Mutating a minibinder against an arginine repressor

The starting design is an 83-residue helical minibinder that sits against a mostly helical surface of the arginine repressor from a Deltaproteobacteria bacterium. All structures and binding effects here are a prediction model's estimates, not measurements.

Target sequence: MKSRRRNLILKLVRDHQISNQEQLQELLGAQGFDVNQGTLSRDLRGLGVVKRPTADGGARYVRAQPLADHELALANLRALLREVIASQNLLVIKTRVGGAQPVALALDQLLPHGLVGTIAGDDTVLGIVAETTEPQETIEAIWSLVDEGLVNA

Starting binder: SRFFFFLYRFFLSQGPEGRAEREQQALEAAARIAPEMDADDREAYRVMLEDLRGALERYPDLDPDDRARIEAGIRVLERLLAQ

Predicted starting complex, target first:
């Protein structure tokens, strides 16, 4: 059911100009999926679906990268991420030795909420959290990406 | 340890042009690296392999390009772990 719902979301955002979650909820409902806002937000984040501004001043949901890129990023994150620790608006992200660069690149692909940028060492990634975001929200977003892969494996 | 980064790079962001050549390069690199892996590296690659296999099951309607790239990643990881 979760895989069928998420696959439908990808098809809908590809084929329609969808500007907000309410429109997406309506389209999913028409196909038999009654999803609340929380579930839909997690689906969009897990699928790498983002809003992109349009030339007419509106917005449209699009997939940030191909699903293969997204799944490869999730695989790297799950295999290599060890810890995420906040220090004020900075994240100290511990990885498997040699894993910092692929983890930083995976985070750049996955776009967890609030993460502005990263700098990778060898086993440590320094993440910068937006001043308007509580670092705990970004930590939870990162672990949500890891946990979603586990739920469907 | 650089192979985590090279694997990710070889399969991300590249179109279908040259994909077979890139996969062959990755398979050759996997064969060279496999004897030098420690147990922790091997376990990380095993986790990646299981995740990619799961992705094919989760998304039976993948477009051909996405499926081809995930399958290529699986083949490289299988070569790496076969040693």

The binder's first helix lays aromatic side chains against target Leu72, Leu80, Pro102 and Leu105. Its third helix packs along the target from Glu71 to Leu80, forming salt bridges with Glu71 and Arg78. The following loop and fourth helix gather around target Leu67 and Ala68. Each round mutates the baseline, the best design so far, and mutations carry forward only when they make a new baseline.

Problem 1. Is predicted binding preserved in the p.Asp61Asn variant?

Solution. No, it is reduced. In the binder's loop, Asp61 hydrogen-bonds to target Asn7 and forms a salt bridge with target Lys11. Asparagine has a similar shape but no charge, so the missing bridge may be responsible, although the variant cannot be placed reliably.

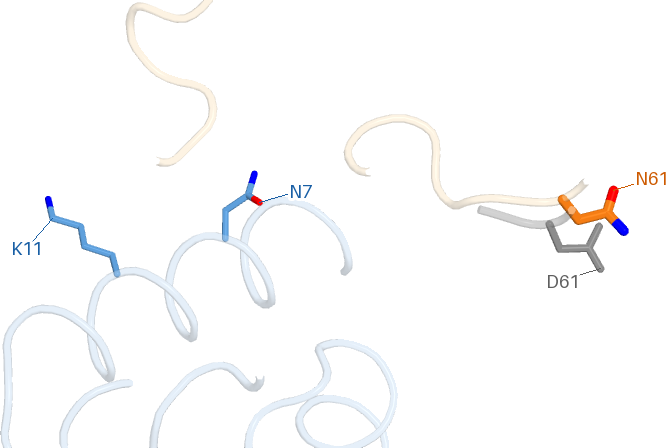
Mutation p.Asp61Asn, with the old side chain gray, the new one orange, and target Asn7 and Lys11 blue. Here and below, any dashes link polar atoms that lie close in one sampled model; the text follows the consensus of the predictions, so the two can differ.

Problem 2. How does p.Val47Ile alter the modelled interaction?

Solution. It is enhanced, and this variant becomes the baseline. On the third helix, valine touches target Arg78 and Ala79, whereas isoleucine touches only Ala79. Binder Asp66 also loses contact with target Pro66. The larger hydrophobic side chain may fit better, but the contacts do not explain the gain.

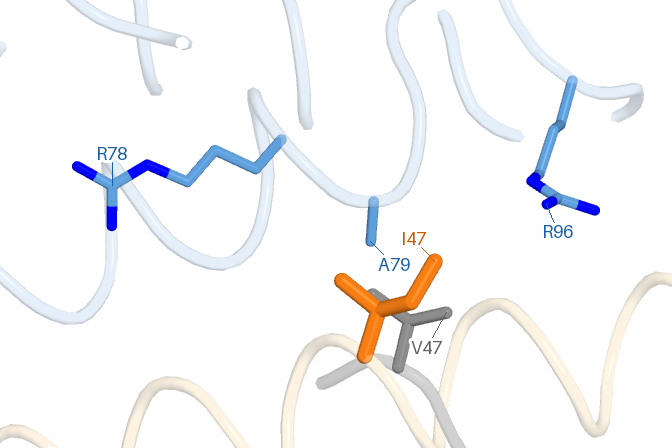
Mutation p.Val47Ile with target Arg78, Ala79 and Arg96.

Problem 3. True or false: the p.Gln14Arg variant is predicted to bind less tightly than the baseline.

Solution. True, by a wide margin. Either loop residue only grazes target Asp69. Elsewhere, binder Leu12 leaves target Gln109, while binder Asp61 and Asp66 gain contacts. These shifts offer no clear reason for so large a drop.

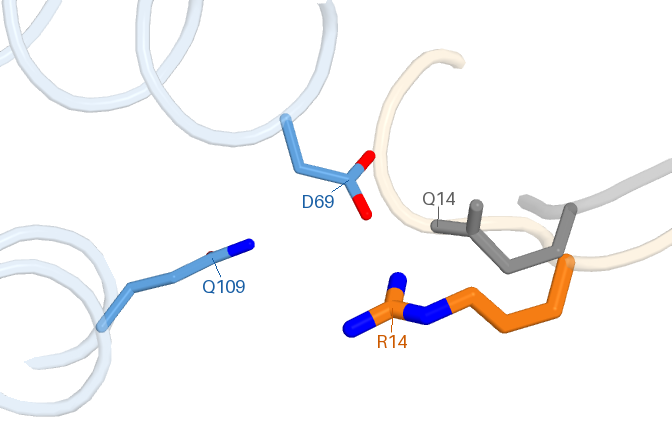
Mutation p.Gln14Arg with target Asp69 and Gln109.

Problem 4. Is p.Phe11His tolerated without loss of predicted affinity?

Solution. No, computed affinity falls. Both rings reach from the first helix to target Leu72. Histidine is more polar, and probably makes a poorer partner for that hydrocarbon side chain.

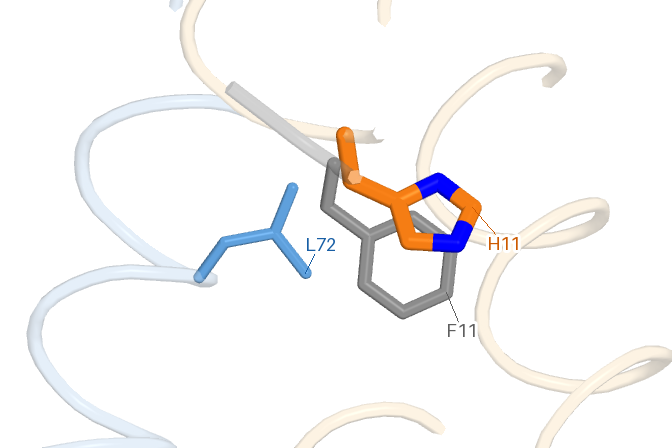
Mutation p.Phe11His with target Leu72.

Problem 5. Would p.Asp51Leu with p.Tyr59His strengthen the binder's modelled grip?

Solution. No, the pair weakens it. On the third helix, Leu51 still meets target Ala75 and Arg78 but lacks aspartate's salt bridge to the arginine. In the loop, His59 keeps target Leu67, gives up Asn7 and Leu47, and hydrogen-bonds to target Glu71. The lost bridge is a plausible cost, though neither mutation is tested alone.

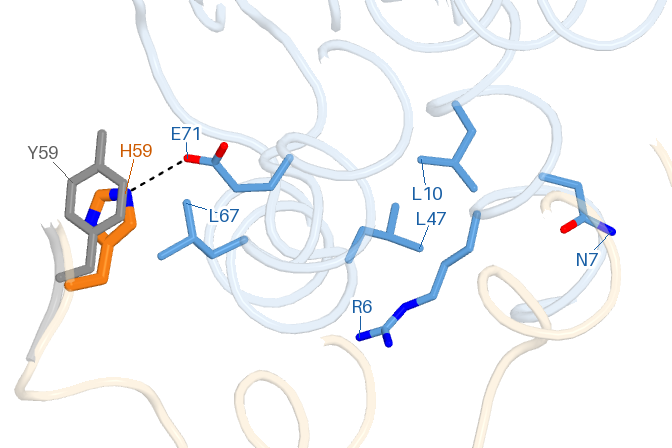
Mutation p.Tyr59His with target Asn7, Leu47, Leu67 and Glu71.

Problem 6. Does the p.Asp66Trp variant preserve predicted binding?

Solution. No, it is greatly reduced, and no dependable pose emerges. Asp66, on the binder's fourth helix, pairs with target Arg63 and hydrogen-bonds to the backbone of target Leu67 and Ala68. A small carboxylate suits the exposed amides at the start of a helix, and bulky tryptophan presumably cannot replace it.

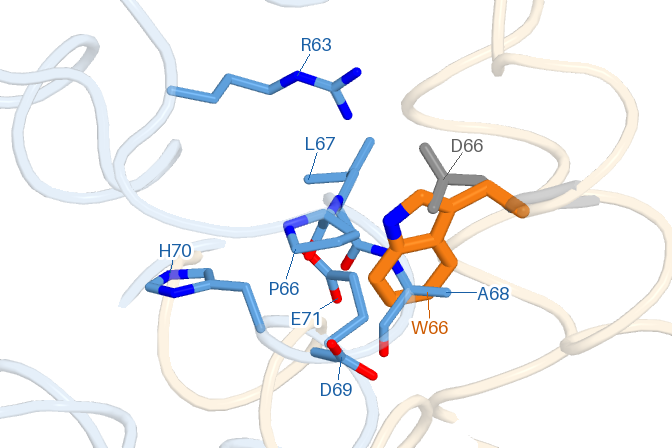
Mutation p.Asp66Trp overlaid on the baseline pose, with target Arg63, Leu67 and Ala68.

Problem 7. How do p.Phe4Leu and p.Arg58Leu together alter the computed interaction?

Solution. It is sharply diminished, leaving the binder's placement uncertain. In the baseline, first-helix Phe4 rests on target Leu80, and third-helix Arg58 forms a salt bridge with target Glu71. Losing the ring, the charge or both could account for this.

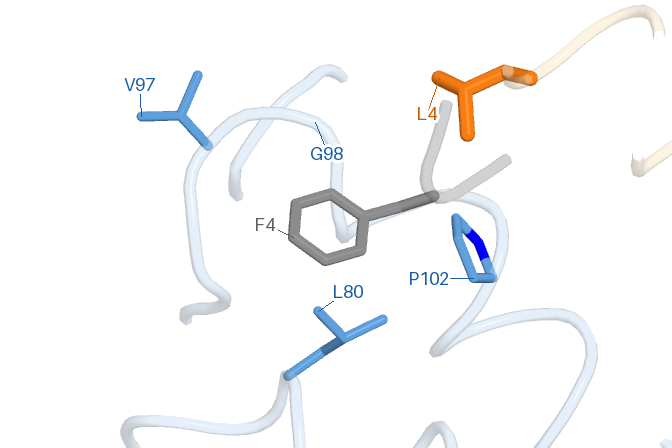
Mutation p.Phe4Leu overlaid on the baseline pose, with target Leu80 and Pro102.

Problem 8. True or false: p.Tyr8Leu is expected to loosen binding relative to the baseline.

Solution. True, predicted binding is weaker. From the first helix, Tyr8 spans target Leu72, Ala73, Asn76, Pro102, Leu105 and Ala106. Leucine misses both alanines, suggesting that the ring's reach is needed to fill this space between target helices.

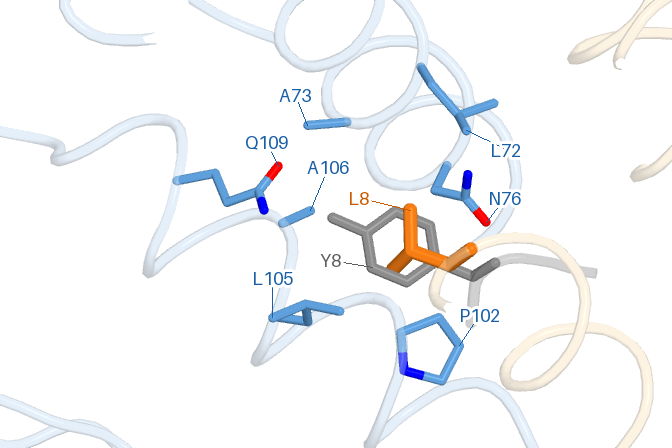
Mutation p.Tyr8Leu with target Leu72, Ala73, Leu105 and Ala106.

Problem 9. Is p.Leu52His tolerated without loss of computed affinity?

Solution. No, the loss is large. Like leucine, this third-helix histidine touches target Leu72, but the binder shifts toward target Arg96, Val97 and Gly98, and its Phe4 and Tyr8 lose contacts. A polar ring may fit badly in this hydrophobic spot.

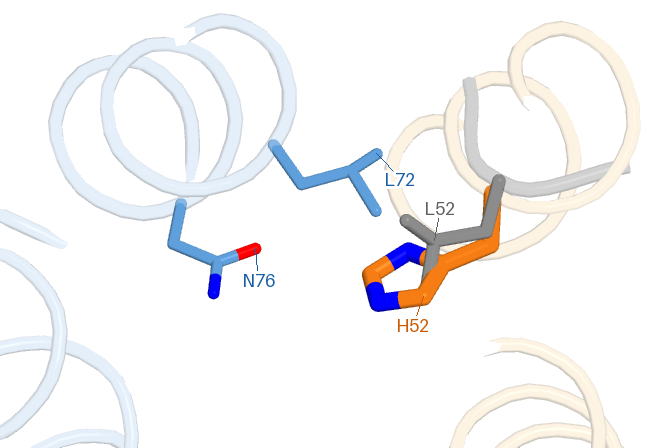
Mutation p.Leu52His, the old binder overlaid on the new pose, with target Leu72 and Asn76.

Problem 10. Would p.Tyr59Arg with p.Leu62Ala tighten the predicted grip?

Solution. No, it becomes much weaker. Binder Arg59 retains target Leu67 but not tyrosine's contacts with target Asn7 and Leu47, and Ala62 scarcely reaches the Leu67 that leucine packed against. Thinner packing by this loop may be the shared cost.

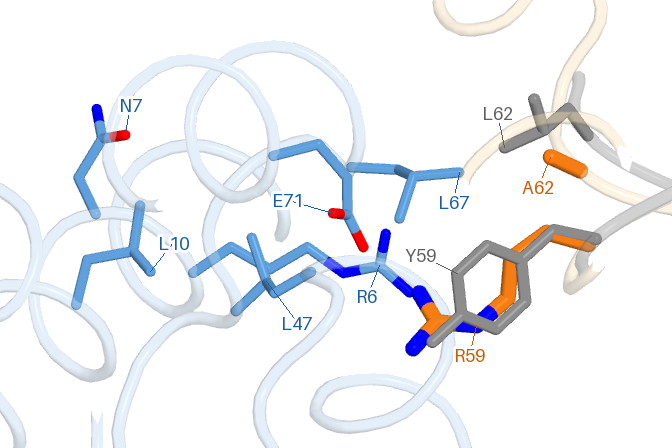
Mutations p.Tyr59Arg and p.Leu62Ala with target Asn7, Leu47 and Leu67.

Problem 11. Is modelled binding preserved with p.Tyr8Met and p.Glu43His?

Solution. No, it drops steeply, with no trustworthy pose. Third-helix Glu43 only brushes target Arg96, whereas binder Tyr8 packs extensively. Round 8 makes the missing ring the likelier cause, without clearing the other mutation.

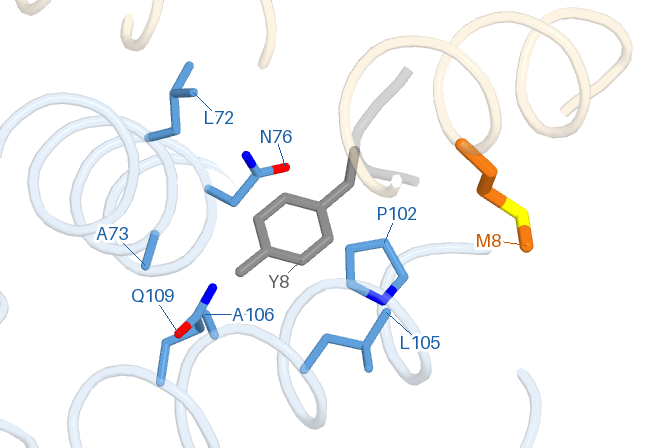
Mutation p.Tyr8Met overlaid on the baseline pose, with target Leu72, Asn76 and Leu105.

Problem 12. What does p.Ala44Glu do to the predicted interaction?

Solution. It greatly diminishes it. Third-helix Ala44 lies against target Arg96. Glutamate could in principle pair with that arginine, yet no reliable pose results. There may be too little room for a longer, charged side chain.

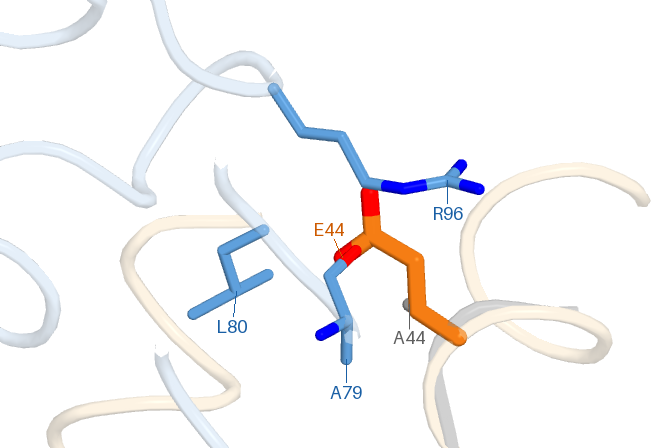
Mutation p.Ala44Glu overlaid on the baseline pose, with target Ala79, Leu80 and Arg96.

Problem 13. True or false: with p.Phe5Ala and p.Arg58Gln, modelled binding is looser than the baseline's.

Solution. True, far looser, and the new contacts are uncertain. Alanine removes a first-helix ring that covers target Gln101, Pro102 and Leu105, while glutamine removes the charge facing target Glu71. Either loss could matter.

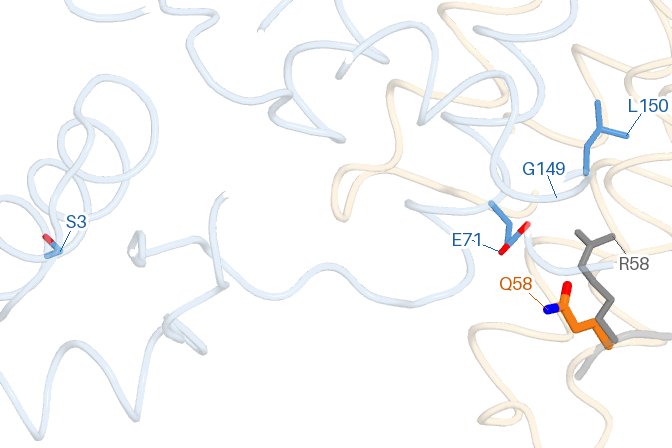
Mutation p.Arg58Gln with target Glu71, Gly149 and Leu150.

Problem 14. Are p.Ile47Ser and p.Ala55Lys tolerated without loss of expected affinity?

Solution. No, much of it is lost, and the pose is unresolved. On the third helix, Ile47 meets target Ala79 and Ala55 meets target Glu71. Serine offers less hydrophobic surface, and lysine may crowd the site despite its complementary charge. Their effects cannot be separated.

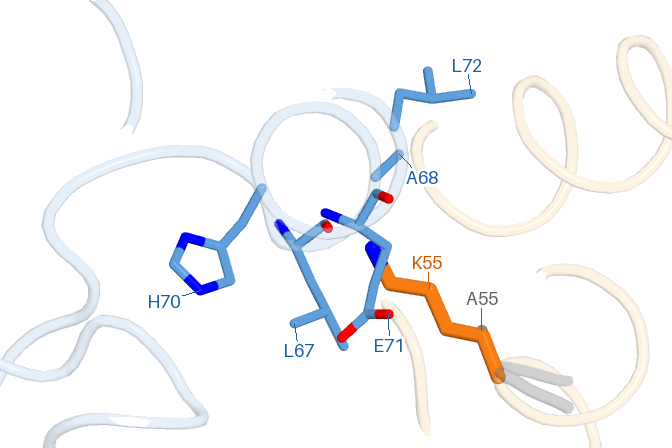
Mutation p.Ala55Lys overlaid on the baseline pose, with target Glu71 and Leu72.

Problem 15. Would p.Tyr59Arg with p.Asp66Ile strengthen the computed grip?

Solution. No, it weakens severely, with no credible placement. Binder Tyr59's aromatic packing is gone, and isoleucine's side chain cannot reproduce Asp66's hydrogen bonds to the target backbone. The latter echoes round 6, although both mutations may contribute.

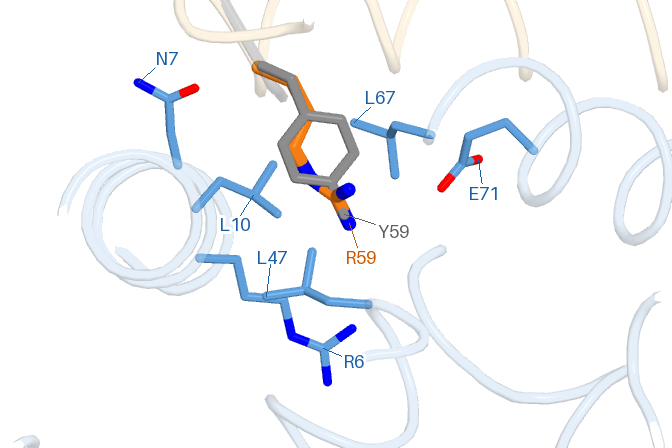
Mutation p.Tyr59Arg overlaid on the baseline pose, with target Asn7, Leu47 and Leu67.

Problem 16. Is predicted binding preserved with p.Met48Gln and p.Pro60Lys?

Solution. No, it is heavily reduced, and the pose is in doubt. Third-helix Met48 nestles against target Asn76, Ala79 and Leu80, while binder Pro60 just skims target Asn7. Glutamine may be too polar for methionine's patch, and removing proline may slacken the loop.

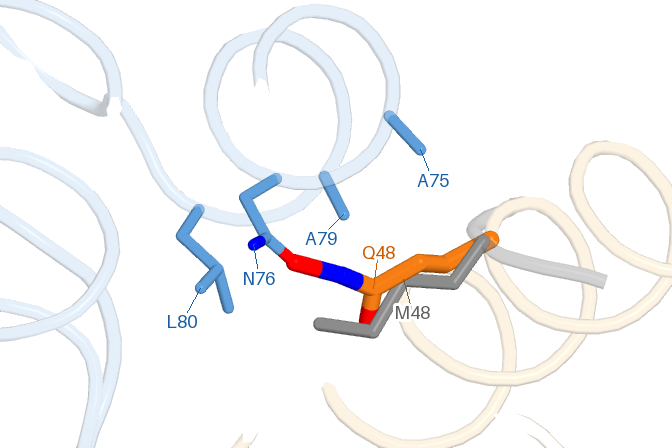
Mutation p.Met48Gln with target Asn76, Ala79 and Leu80.

Problem 17. How do p.Gln14Lys and p.Ile70Trp alter the modelled interaction?

Solution. It is strongly diminished, and the binder cannot be positioned with confidence. Fourth-helix Ile70 sits on target Ala68, where tryptophan may be too large. Binder Gln14 hardly contacts target Asp69, but round 3 suggests that a positive charge there can also be costly.

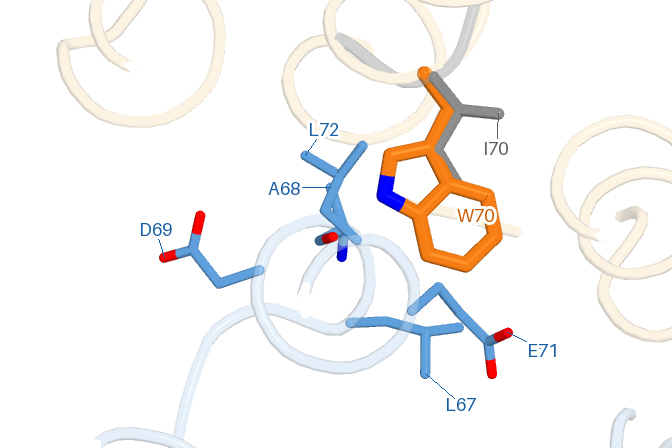
Mutation p.Ile70Trp overlaid on the baseline pose, with target Ala68 and Leu72.

Problem 18. True or false: with p.Phe11Met and p.Tyr59His, predicted binding is less tight than the baseline's.

Solution. False; it is predicted to be far tighter, and both mutations enter the baseline. Binder Met11 keeps phenylalanine's contact with target Leu72, using a flexible, nonpolar chain. His59 keeps target Leu67 and trades Asn7 and Leu47 for packing and a hydrogen bond with target Glu71. The gain comes despite binder Asp66 losing its salt bridge to target Arg63. Either mutation may help, but neither is isolated, and His59 also appears in the unsuccessful pair of round 5.

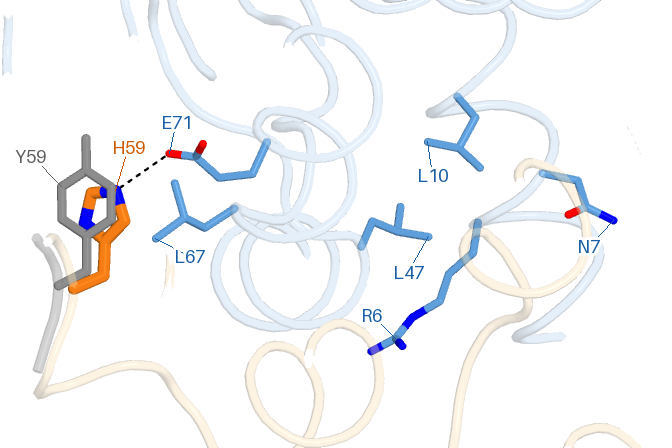
Mutation p.Tyr59His with target Asn7, Leu47, Leu67 and Glu71.

Problem 19. Are p.Ile33Ala and p.Ile70Leu tolerated without loss of predicted affinity?

Solution. Yes, it is about unchanged, so the baseline stays and neither is kept. Position 33, on the second helix, makes no consistent target contact before or after. Binder Leu70 keeps target Ala68 and adds Leu72, with no evident benefit.

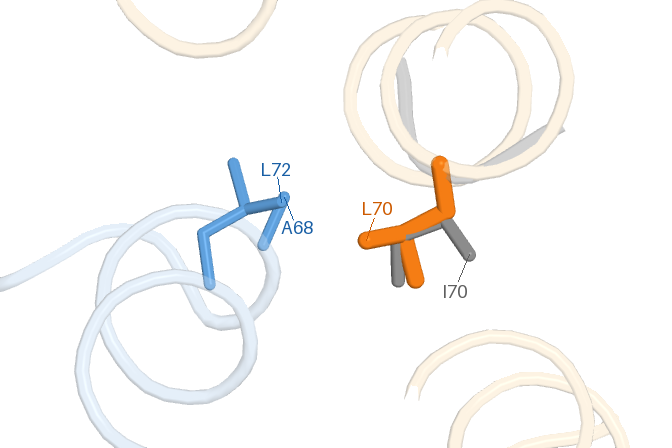
Mutation p.Ile70Leu with target Ala68 and Leu72.

The best design comes from round 18. It carries p.Phe11Met, p.Val47Ile and p.Tyr59His, has a confidently modelled interface, and is predicted to bind far better than the starting design.

Final binder: SRFFFFLYRFMLSQGPEGRAEREQQALEAAARIAPEMDADDREAYRIMLEDLRGALERHPDLDPDDRARIEAGIRVLERLLAQ

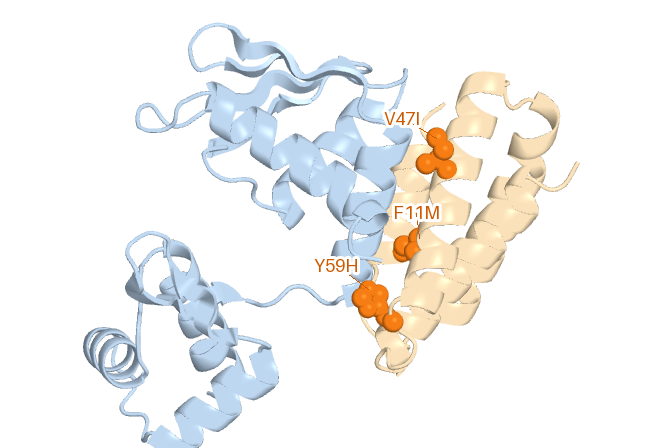
The final complex, with the target pale blue, the binder pale orange and the side chains that differ from the start as orange spheres.

The predictions favor a binder that covers the target's nonpolar surface with well-fitted side chains. That means a large ring at binder position 8, nonpolar residues at 11 and 52 near target Leu72, and isoleucine over valine at 47. Binder Phe4, Phe5, Met48 and Leu62 also appear to carry the interface, though they are changed only in pairs, and position 70 seems to accept isoleucine or leucine.

Around this packing, the predictions favor aspartate at binder position 61 and at 66, where it bonds to the backbone of target Leu67 and Ala68. Less directly, they support binder Asp51 facing target Arg78, and binder Arg58 and His59 facing target Glu71, with His59 favored in combination with Met11. They disfavor histidine at binder positions 11 and 52, arginine at 14, glutamate in place of the small Ala44, and hydrophobic bulk in place of Asp66.